Fitting a minibinder to an ArsR family regulator

The surface in question is a helical stretch, rich in aromatic and leucine side chains, near the C-terminus of an ArsR family transcriptional regulator from Bacillales, together with a patch near its N-terminus. A three-helix, 75-residue minibinder covers both.

Target: MSQAAQKVDVFQAIADPTRRDVLHLLSERNQSIAEISSHFKISRTAVVKHLNVLTEAGLVRGEKNGREKIYYLQFEPLKELKDWLAYYEQFWYNKLTKLKFVAENE

Starting binder: SKAREAVEEIKEEMREEFKKEFGEKAKTKEEKELKLELYRFIYFRASKEGRGGVFDELKKFIREEMDELEEEIKQ

A model of the two together, with the target as the first chain:
């Protein structure tokens, strides 16, 4: 499996503003599907579909707690993406800055 | 020249870095779209860092890669 496939999963999962709002809600406290759904006008089924996309990307996990399923935020994949993008930006900035220096001093 | 050598090194590094992330070829439309956006970033930075000469050559190389990806995404 390519490294890009994992990054694409996380990137695609956070591209949707509803899914970003879900992540924000879970960053404040763990919540059931009912609690999460109460923040949105979309159907409970649509919320579950969003949660499934987030789960497949590793950004949340659901655990059964009695009769309810409680969702938890998992930061690690998002942190890994953030760290990779920061590295990517710095790597190419350094290469282009070096090129500029060489070109200006040739 | 040193500037042209540096451009050729950057092109090769770009090929190597993208090969590490996407393999020989990006497989899905989503992977191609991410790869396209990563090239757009470098194109944008190159435009901000300088004009003319070697920066035009580098941007031309990146544009060719982006055009190929855009065509693949349309299929």
């Amino acid at each position: 499996m390519s490294q890009a496939a994992q990054k694409v999963d996380v990137f695609q999962a956070i591209a949707d503003p509803t899914r970003r709002d879900v992540l924000h809600l879970l960053s404040e406290r763990n919540q059931s599907i009912a609690e999460i759904s109460s923040h949105f006008k979309i159907s409970r089924t649509a919320v579950v579909k969003h949660l499934n996309v987030l789960t497949e990307a590793g950004l949340v996990r659901g655990e059964k707690n009695g009769r309810e399923k409680i969702y938890y935020l998992q930061f690690e994949p998002l942190k890994e993406l953030k760290d990779w993008l920061a590295y990517y930006e710095q790597f190419w900035y350094n290469k282009l800055t070096k090129l500029k220096f060489v070109a200006e001093n040739e | 020249s040193k500037a042209r050598e540096a451009v050729e090194e950057i092109k090769e590094e770009m090929r190597e870095e993208f090969k590490k992330e996407f393999g020989e070829k990006a497989k899905t439309k989503e992977e191609k779209e991410l790869k396209l956006e990563l090239y757009r970033f470098i194109y944008f930075r190159a435009s901000k860092e300088g004009r003319g000469g070697v920066f035009d050559e580098l941007k031309k190389f990146i544009r060719e890669e982006m055009d190929e990806l855009e065509e693949e995404i349309k299929q």

All structures and outcomes here are computed, and none is measured. Each round makes substitutions in the best design so far and is compared with it. Residues belong to the binder unless marked as the target's.

Q: What follows from Val7→Ala and Glu17→Pro, both in helix 1?

A: Predicted affinity falls sharply, and no reliable pose emerges. Val7 lay against target Leu99, and Glu17 against target Phe91 and Trp92. Alanine offers less surface, and proline may disrupt the helix.

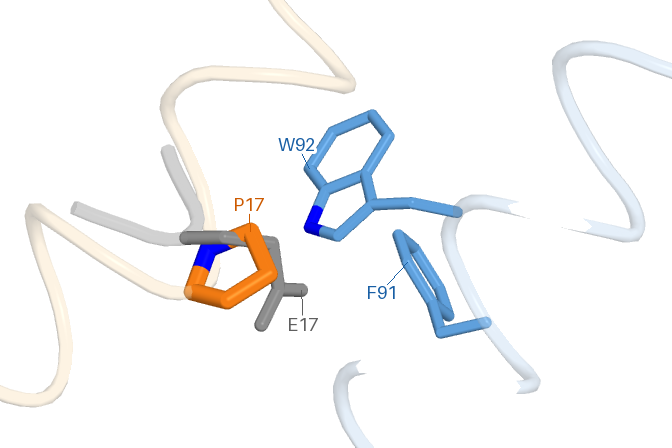
Glu17→Pro beside target Phe91 and Trp92, with the old side chain gray, the new one orange and target residues blue. Only one of the repeated predictions is pictured each time, with dashes for its possible hydrogen bonds; the text counts only contacts that most of the models share.

Q: How do Lys2→Arg and Leu38→Phe fare?

A: The pair is inferior by the score. Position 2 stays peripheral. In helix 2, Phe38 still meets target Trp84 and Tyr88 but loses leucine's backbone hydrogen bond to the latter, perhaps because the ring fits less well.

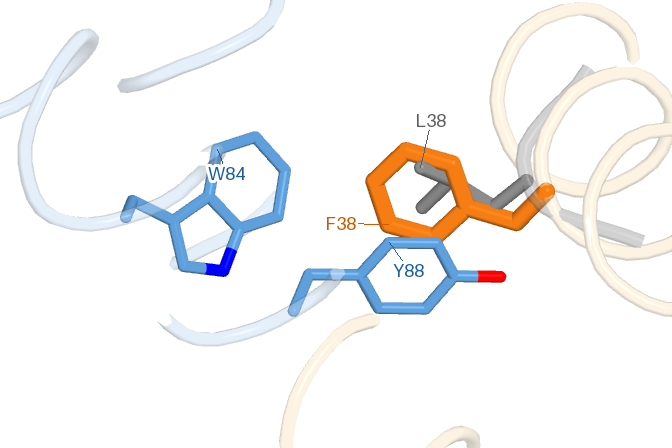
Leu38→Phe with target Trp84 and Tyr88.

Q: What about Ala3→Ser and Phe22→Tyr?

A: The calculation strongly disfavors them. Ser3 adds a hydrogen bond to target Glu106, but Tyr22 leaves target Ala4, and Glu21 and Glu31 lose hydrogen bonds to the target's N-terminus. Those losses may outweigh the gain.

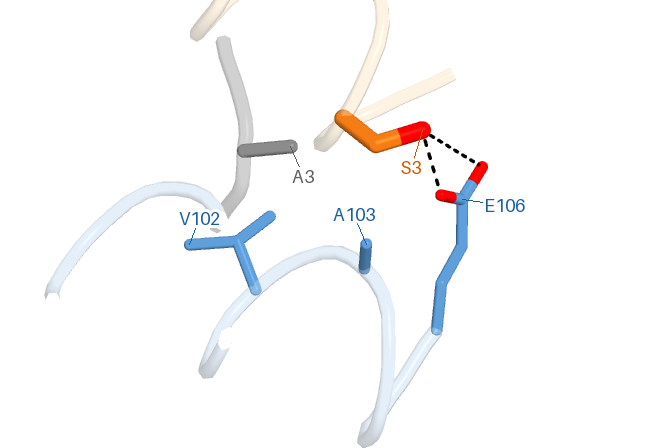
Ala3→Ser near target Val102, Ala103 and Glu106.

Q: What do Glu30→Ile, Phe41→Tyr and Phe55→Ile do?

A: They are predicted to destabilize the complex greatly. The original residues touched, respectively, target Val8 and Gln12, Tyr88 and Glu89, and Leu99 and Lys100. With the new pose uncertain, the cause is unclear.

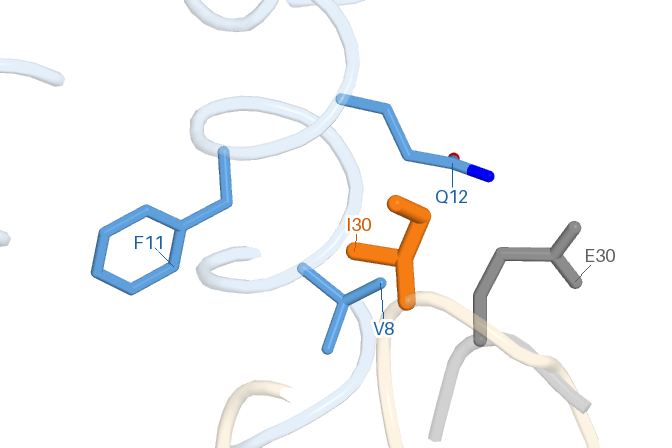
Glu30→Ile near target Val8, Phe11 and Gln12.

Q: How do Ile10→Leu, Glu13→Leu and Leu38→Ala compare?

A: The predicted effect is negative. Leu10 trades target Leu99 for Trp92 and Lys95. Leu13 gains aromatic neighbors but cannot keep the salt bridge to target Lys95, and the short Ala38 no longer reaches target Trp84.

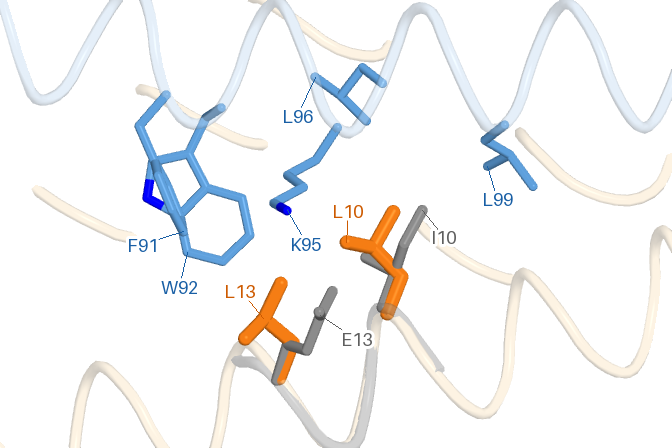
Ile10→Leu and Glu13→Leu with target Phe91, Trp92, Lys95 and Leu99.

Q: What comes of Ser1→Thr and Phe18→Arg?

A: The variant is far inferior by the score and cannot be placed with confidence. Ser1 hydrogen-bonded to target Glu106. Phe18 only grazed target Tyr88, so a charge there might instead upset the binder's own packing.

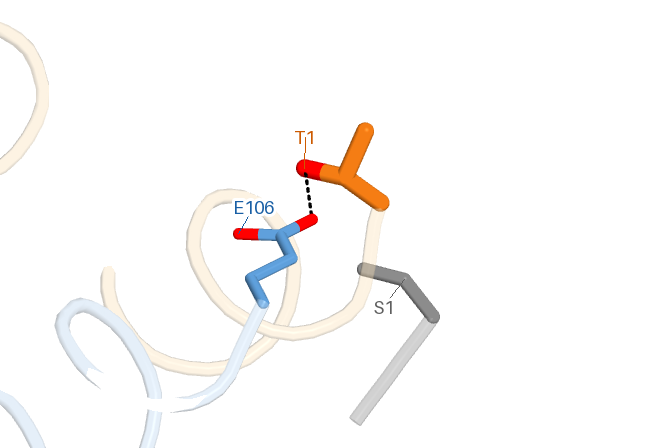
Ser1→Thr beside target Glu106.

Q: And Phe22→Trp, Phe41→Tyr and Ala46→Pro?

A: Predicted affinity is about unchanged, so they are not kept. Positions 22 and 46 let go of target Ala4 and Leu96, and Tyr41 just brushes target Glu89. The binder shifts, bringing Met14 onto target Phe91 and Leu34 onto target Ile14, which may compensate.

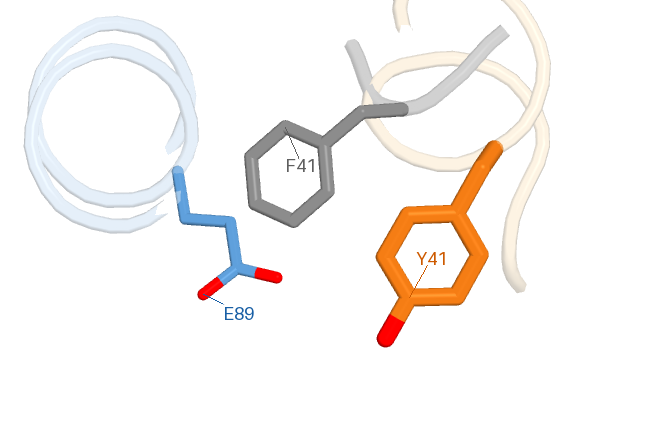
Phe41→Tyr beside target Glu89.

Q: What happens with Met14→Phe and Phe55→Ala?

A: The predicted effect is roughly neutral, and neither is retained. Position 14 moves from target Trp92 to Phe91, while Ala55, in helix 3, gives up most contact with target Leu99 and Lys100. New hydrogen bonds from Glu17 and Glu21 to target Tyr87 and Tyr88 may offset this.

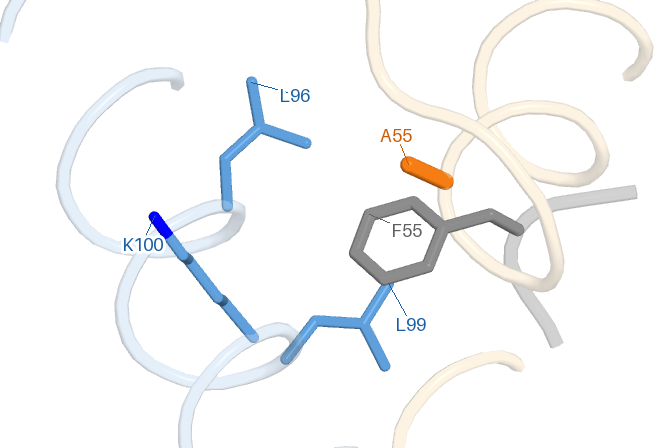
Phe55→Ala with target Leu96, Leu99 and Lys100.

Q: Where do Phe22→His and Ala46→Ser lead?

A: Predicted affinity drops steeply, with no dependable pose. Both put polar groups where nonpolar ones met target Ala4 and Leu96. Those contacts were lost earlier without overall cost, so their loss alone is an unlikely explanation.

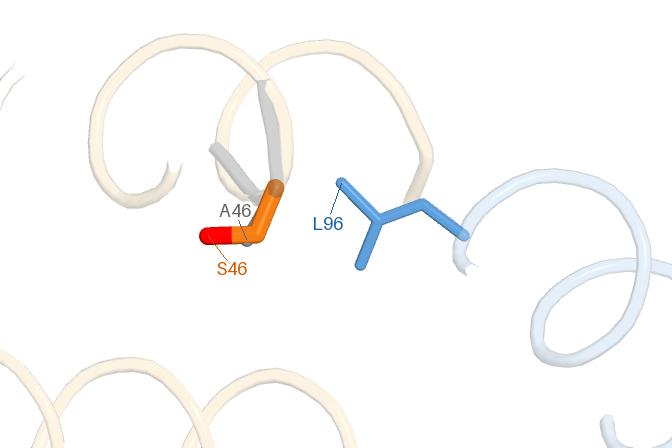
Ala46→Ser beside target Leu96.

Q: What is the effect of Lys20→Gly and Leu38→Phe?

A: It is strongly negative in the prediction, and the binder's placement is unresolved. Lys20 hardly met target Gln3, but glycine can loosen a helix, possibly compounding the change beside target Trp84 and Tyr88.

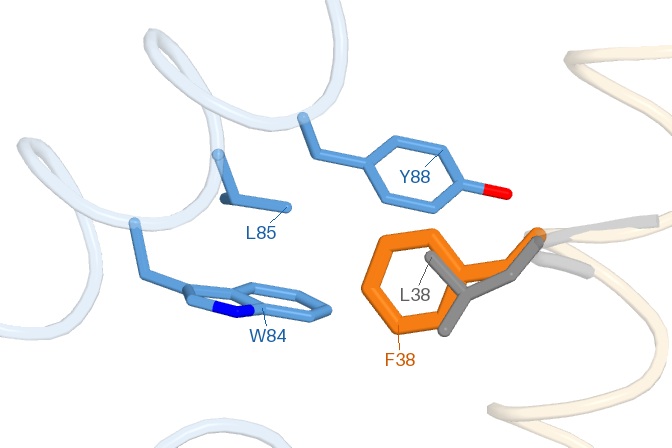
Leu38→Phe among target Trp84, Leu85 and Tyr88.

Q: How are Ser1→Ala and Phe22→Glu judged?

A: They are heavily disfavored by the calculation, which finds no convincing pose. Alanine lacks the hydroxyl of Ser1, which bonded to target Glu106, and glutamate puts a charge where a ring met target Ala4.

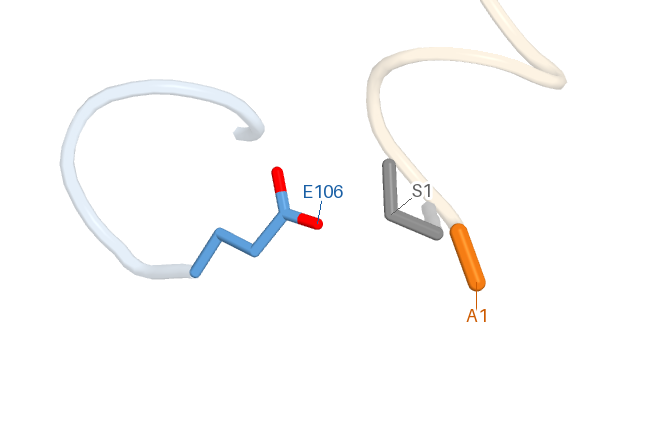
Ser1→Ala beside target Glu106.

Q: What of Lys2→Tyr, Ile10→Tyr and Glu21→Thr?

A: Together they are predicted to destabilize the complex severely, leaving its geometry uncertain. Lys2 was marginal, but tyrosine may crowd the site where Ile10 met target Leu99, and threonine cannot reproduce Glu21's salt bridge to target Lys7.

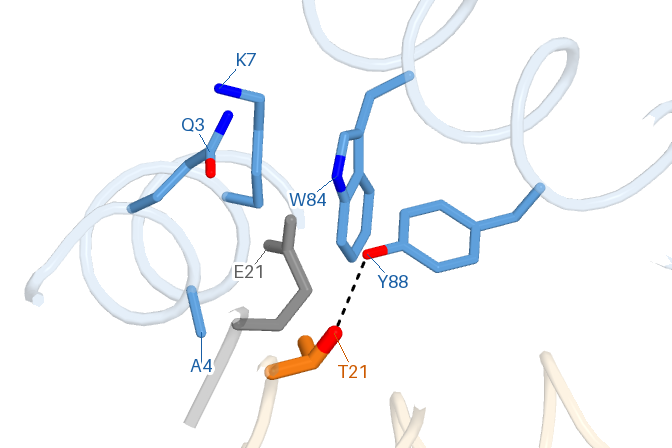
Glu21→Thr near target Ala4, Lys7 and Trp84.

Q: What results from Glu17→Ile and Tyr39→Phe?

A: Predicted affinity rises, and both are carried forward. Ile17 meets target Phe91 and Trp92 as glutamate did, but a hydrocarbon plausibly suits those rings better than a charge. Phe39, like the tyrosine, only skims target Tyr88. Nearby, Ile10 gains target Trp92 and Glu13 gains target Phe91.

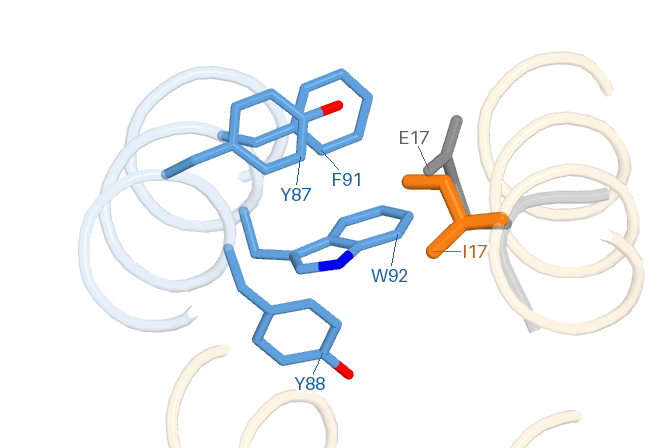
Glu17→Ile among target Tyr87, Tyr88, Phe91 and Trp92.

Q: How do Ala3→Trp, Ile10→Tyr and Lys20→His perform?

A: They are much inferior by the score and yield no trustworthy pose. Ala3 sat against target Ala103, and Ile10 among target Trp92, Lys95 and Leu99. Large rings may overfill these sites, while Lys20 was at the fringe.

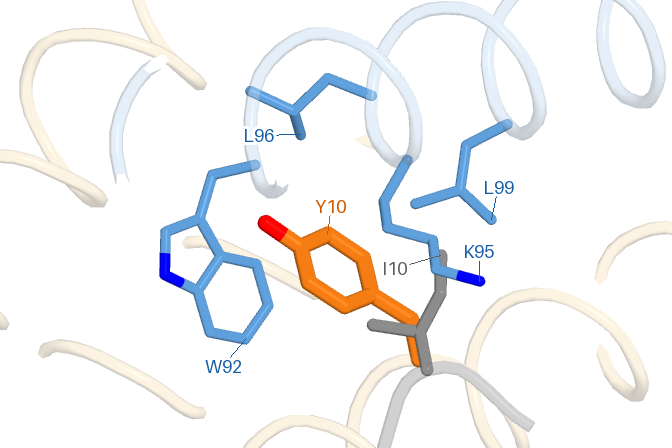
Ile10→Tyr with target Trp92, Lys95, Leu96 and Leu99.

Q: What do Glu31→Arg and Leu34→Phe bring to helix 2?

A: The calculation disfavors them. Arg31 swaps a hydrogen bond to target Ser2 for a salt bridge to target Asp9, and Phe34 adds target Phe11, while Glu30 moves from target Val8 to Gln12. These contacts do not readily explain the decline.

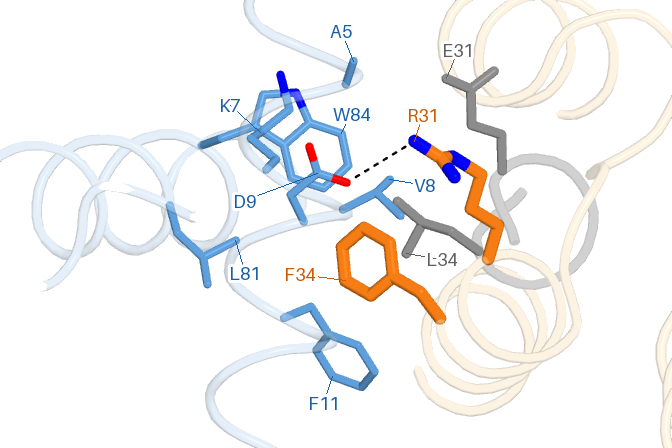
Leu34→Phe and Glu31→Arg near target Val8, Asp9 and Phe11.

Q: What follows from Thr28→Ser, Phe41→Arg and Tyr43→Phe?

A: The predicted effect is positive, and all three are kept. The binder shifts: Arg41 gives up the old contacts with target Tyr88 and Glu89, while Phe43 newly rests on target Trp92 and makes a backbone hydrogen bond with it. Ile17 and Glu21 gain target Tyr88, and loop position 28 stays clear of the target. The new aromatic contacts may account for the gain, though no substitution is isolated.

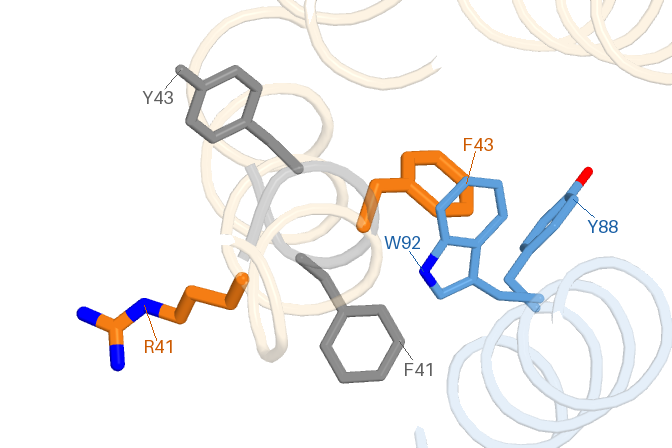
Phe41→Arg and Tyr43→Phe with target Tyr88 and Trp92.

Q: And Glu21→Asp, Leu38→Met and Phe43→Tyr?

A: Predicted affinity falls as the pose moves again. The shorter Asp21 loses a hydrogen bond to target Trp84, and Met38 trades target Leu85 for Tyr88. Tyr43 leaves target Trp92, hinting that its hydroxyl suits this site poorly.

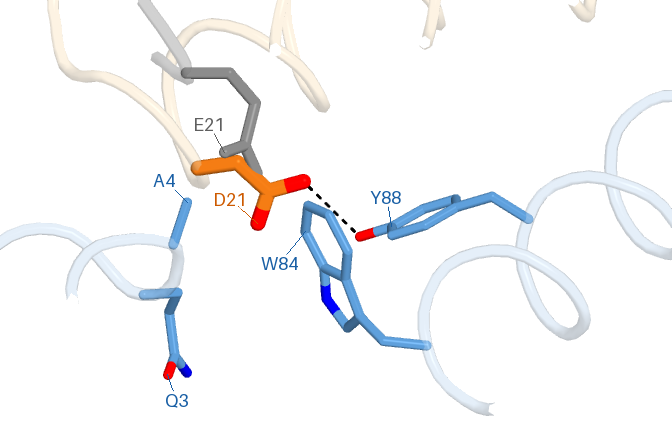
Glu21→Asp near target Trp84 and Tyr88.

Q: What happens with Leu38→Phe and Ile62→Leu?

A: The pair is strongly disfavored by the calculation. Phe38 adds target Tyr88 to Trp84 and Leu85, but the binder shifts and position 62, in helix 3, loses target Trp92. More contact at one position need not mean a better overall fit.

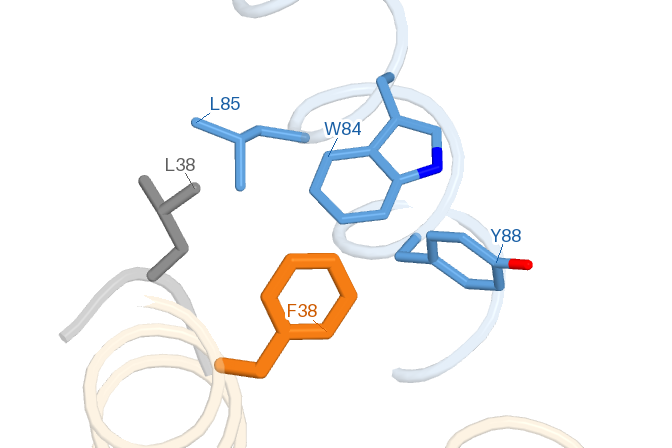
Leu38→Phe with target Trp84, Leu85 and Tyr88.

Q: How do Glu21→Ile and Leu34→Phe fare?

A: They are predicted to stabilize the complex, and both are kept. Ile21 forfeits hydrogen bonds to target Trp84 and Tyr88, but Phe34 extends from target Ile14 and Ala15 to Phe11 and Arg20. Lys27 gains a salt bridge to target Asp9, and Ser28 a hydrogen bond to target Gln12. Leu34→Phe was earlier part of a disfavored pair, so any benefit may depend on the pose or its partner substitution.

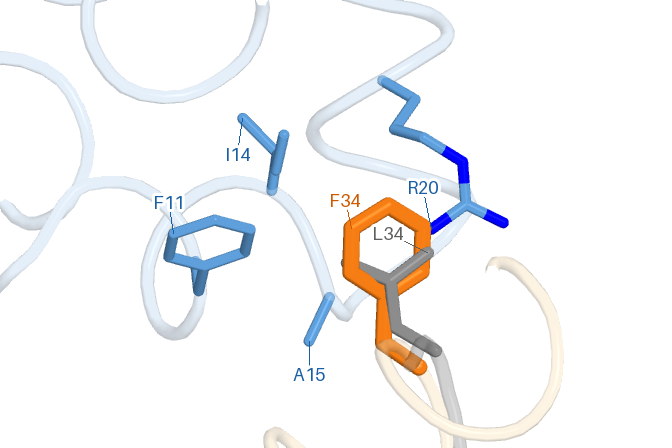
Leu34→Phe among target Phe11, Ile14, Ala15 and Arg20.

The best design overall carries Glu17→Ile, Glu21→Ile, Thr28→Ser, Leu34→Phe, Tyr39→Phe, Phe41→Arg and Tyr43→Phe. It is far superior to the start by the score, and its interface is confidently predicted.

Final binder: SKAREAVEEIKEEMREIFKKIFGEKAKSKEEKEFKLELFRRIFFRASKEGRGGVFDELKKFIREEMDELEEEIKQ

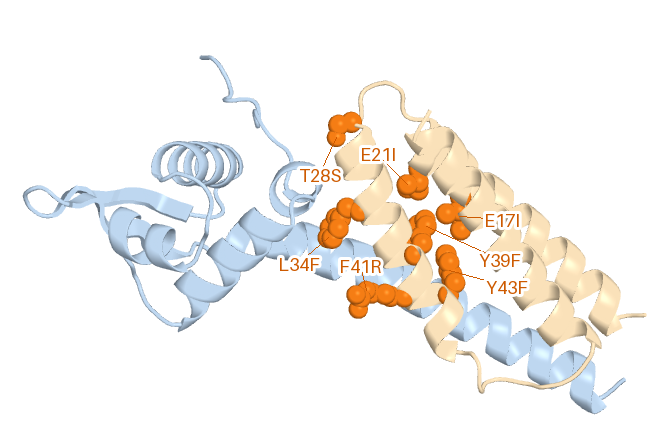
The final complex, target pale blue and binder pale orange, with side chains that differ from the start as orange spheres.

What does this target want? Since substitutions always came in groups, each preference is an inference. The predictions favor nonpolar cover for target Tyr88, Phe91 and Trp92, supplied by Met14, Ile17, Phe39, Ile42, Phe43, Leu58 and Ile62. They favor compact aliphatic residues at 7 and 10 against target Leu99, leucine at 38 against target Trp84 and Leu85, and, in the final pose, phenylalanine at 34 beside target Phe11 and Ile14. Polar partners line the edges: Ser1 with target Glu106, Glu13 with target Lys95, Lys27 with target Asp9, Ser28 with target Gln12, and Arg45 with target Glu89.

The predictions argue against replacing Leu38, placing bulky rings at 3 or 10, or putting proline at 17 or glycine at 20 in helix 1. They also caution against valuing a new hydrogen bond or salt bridge without checking what the rest of the interface gives up.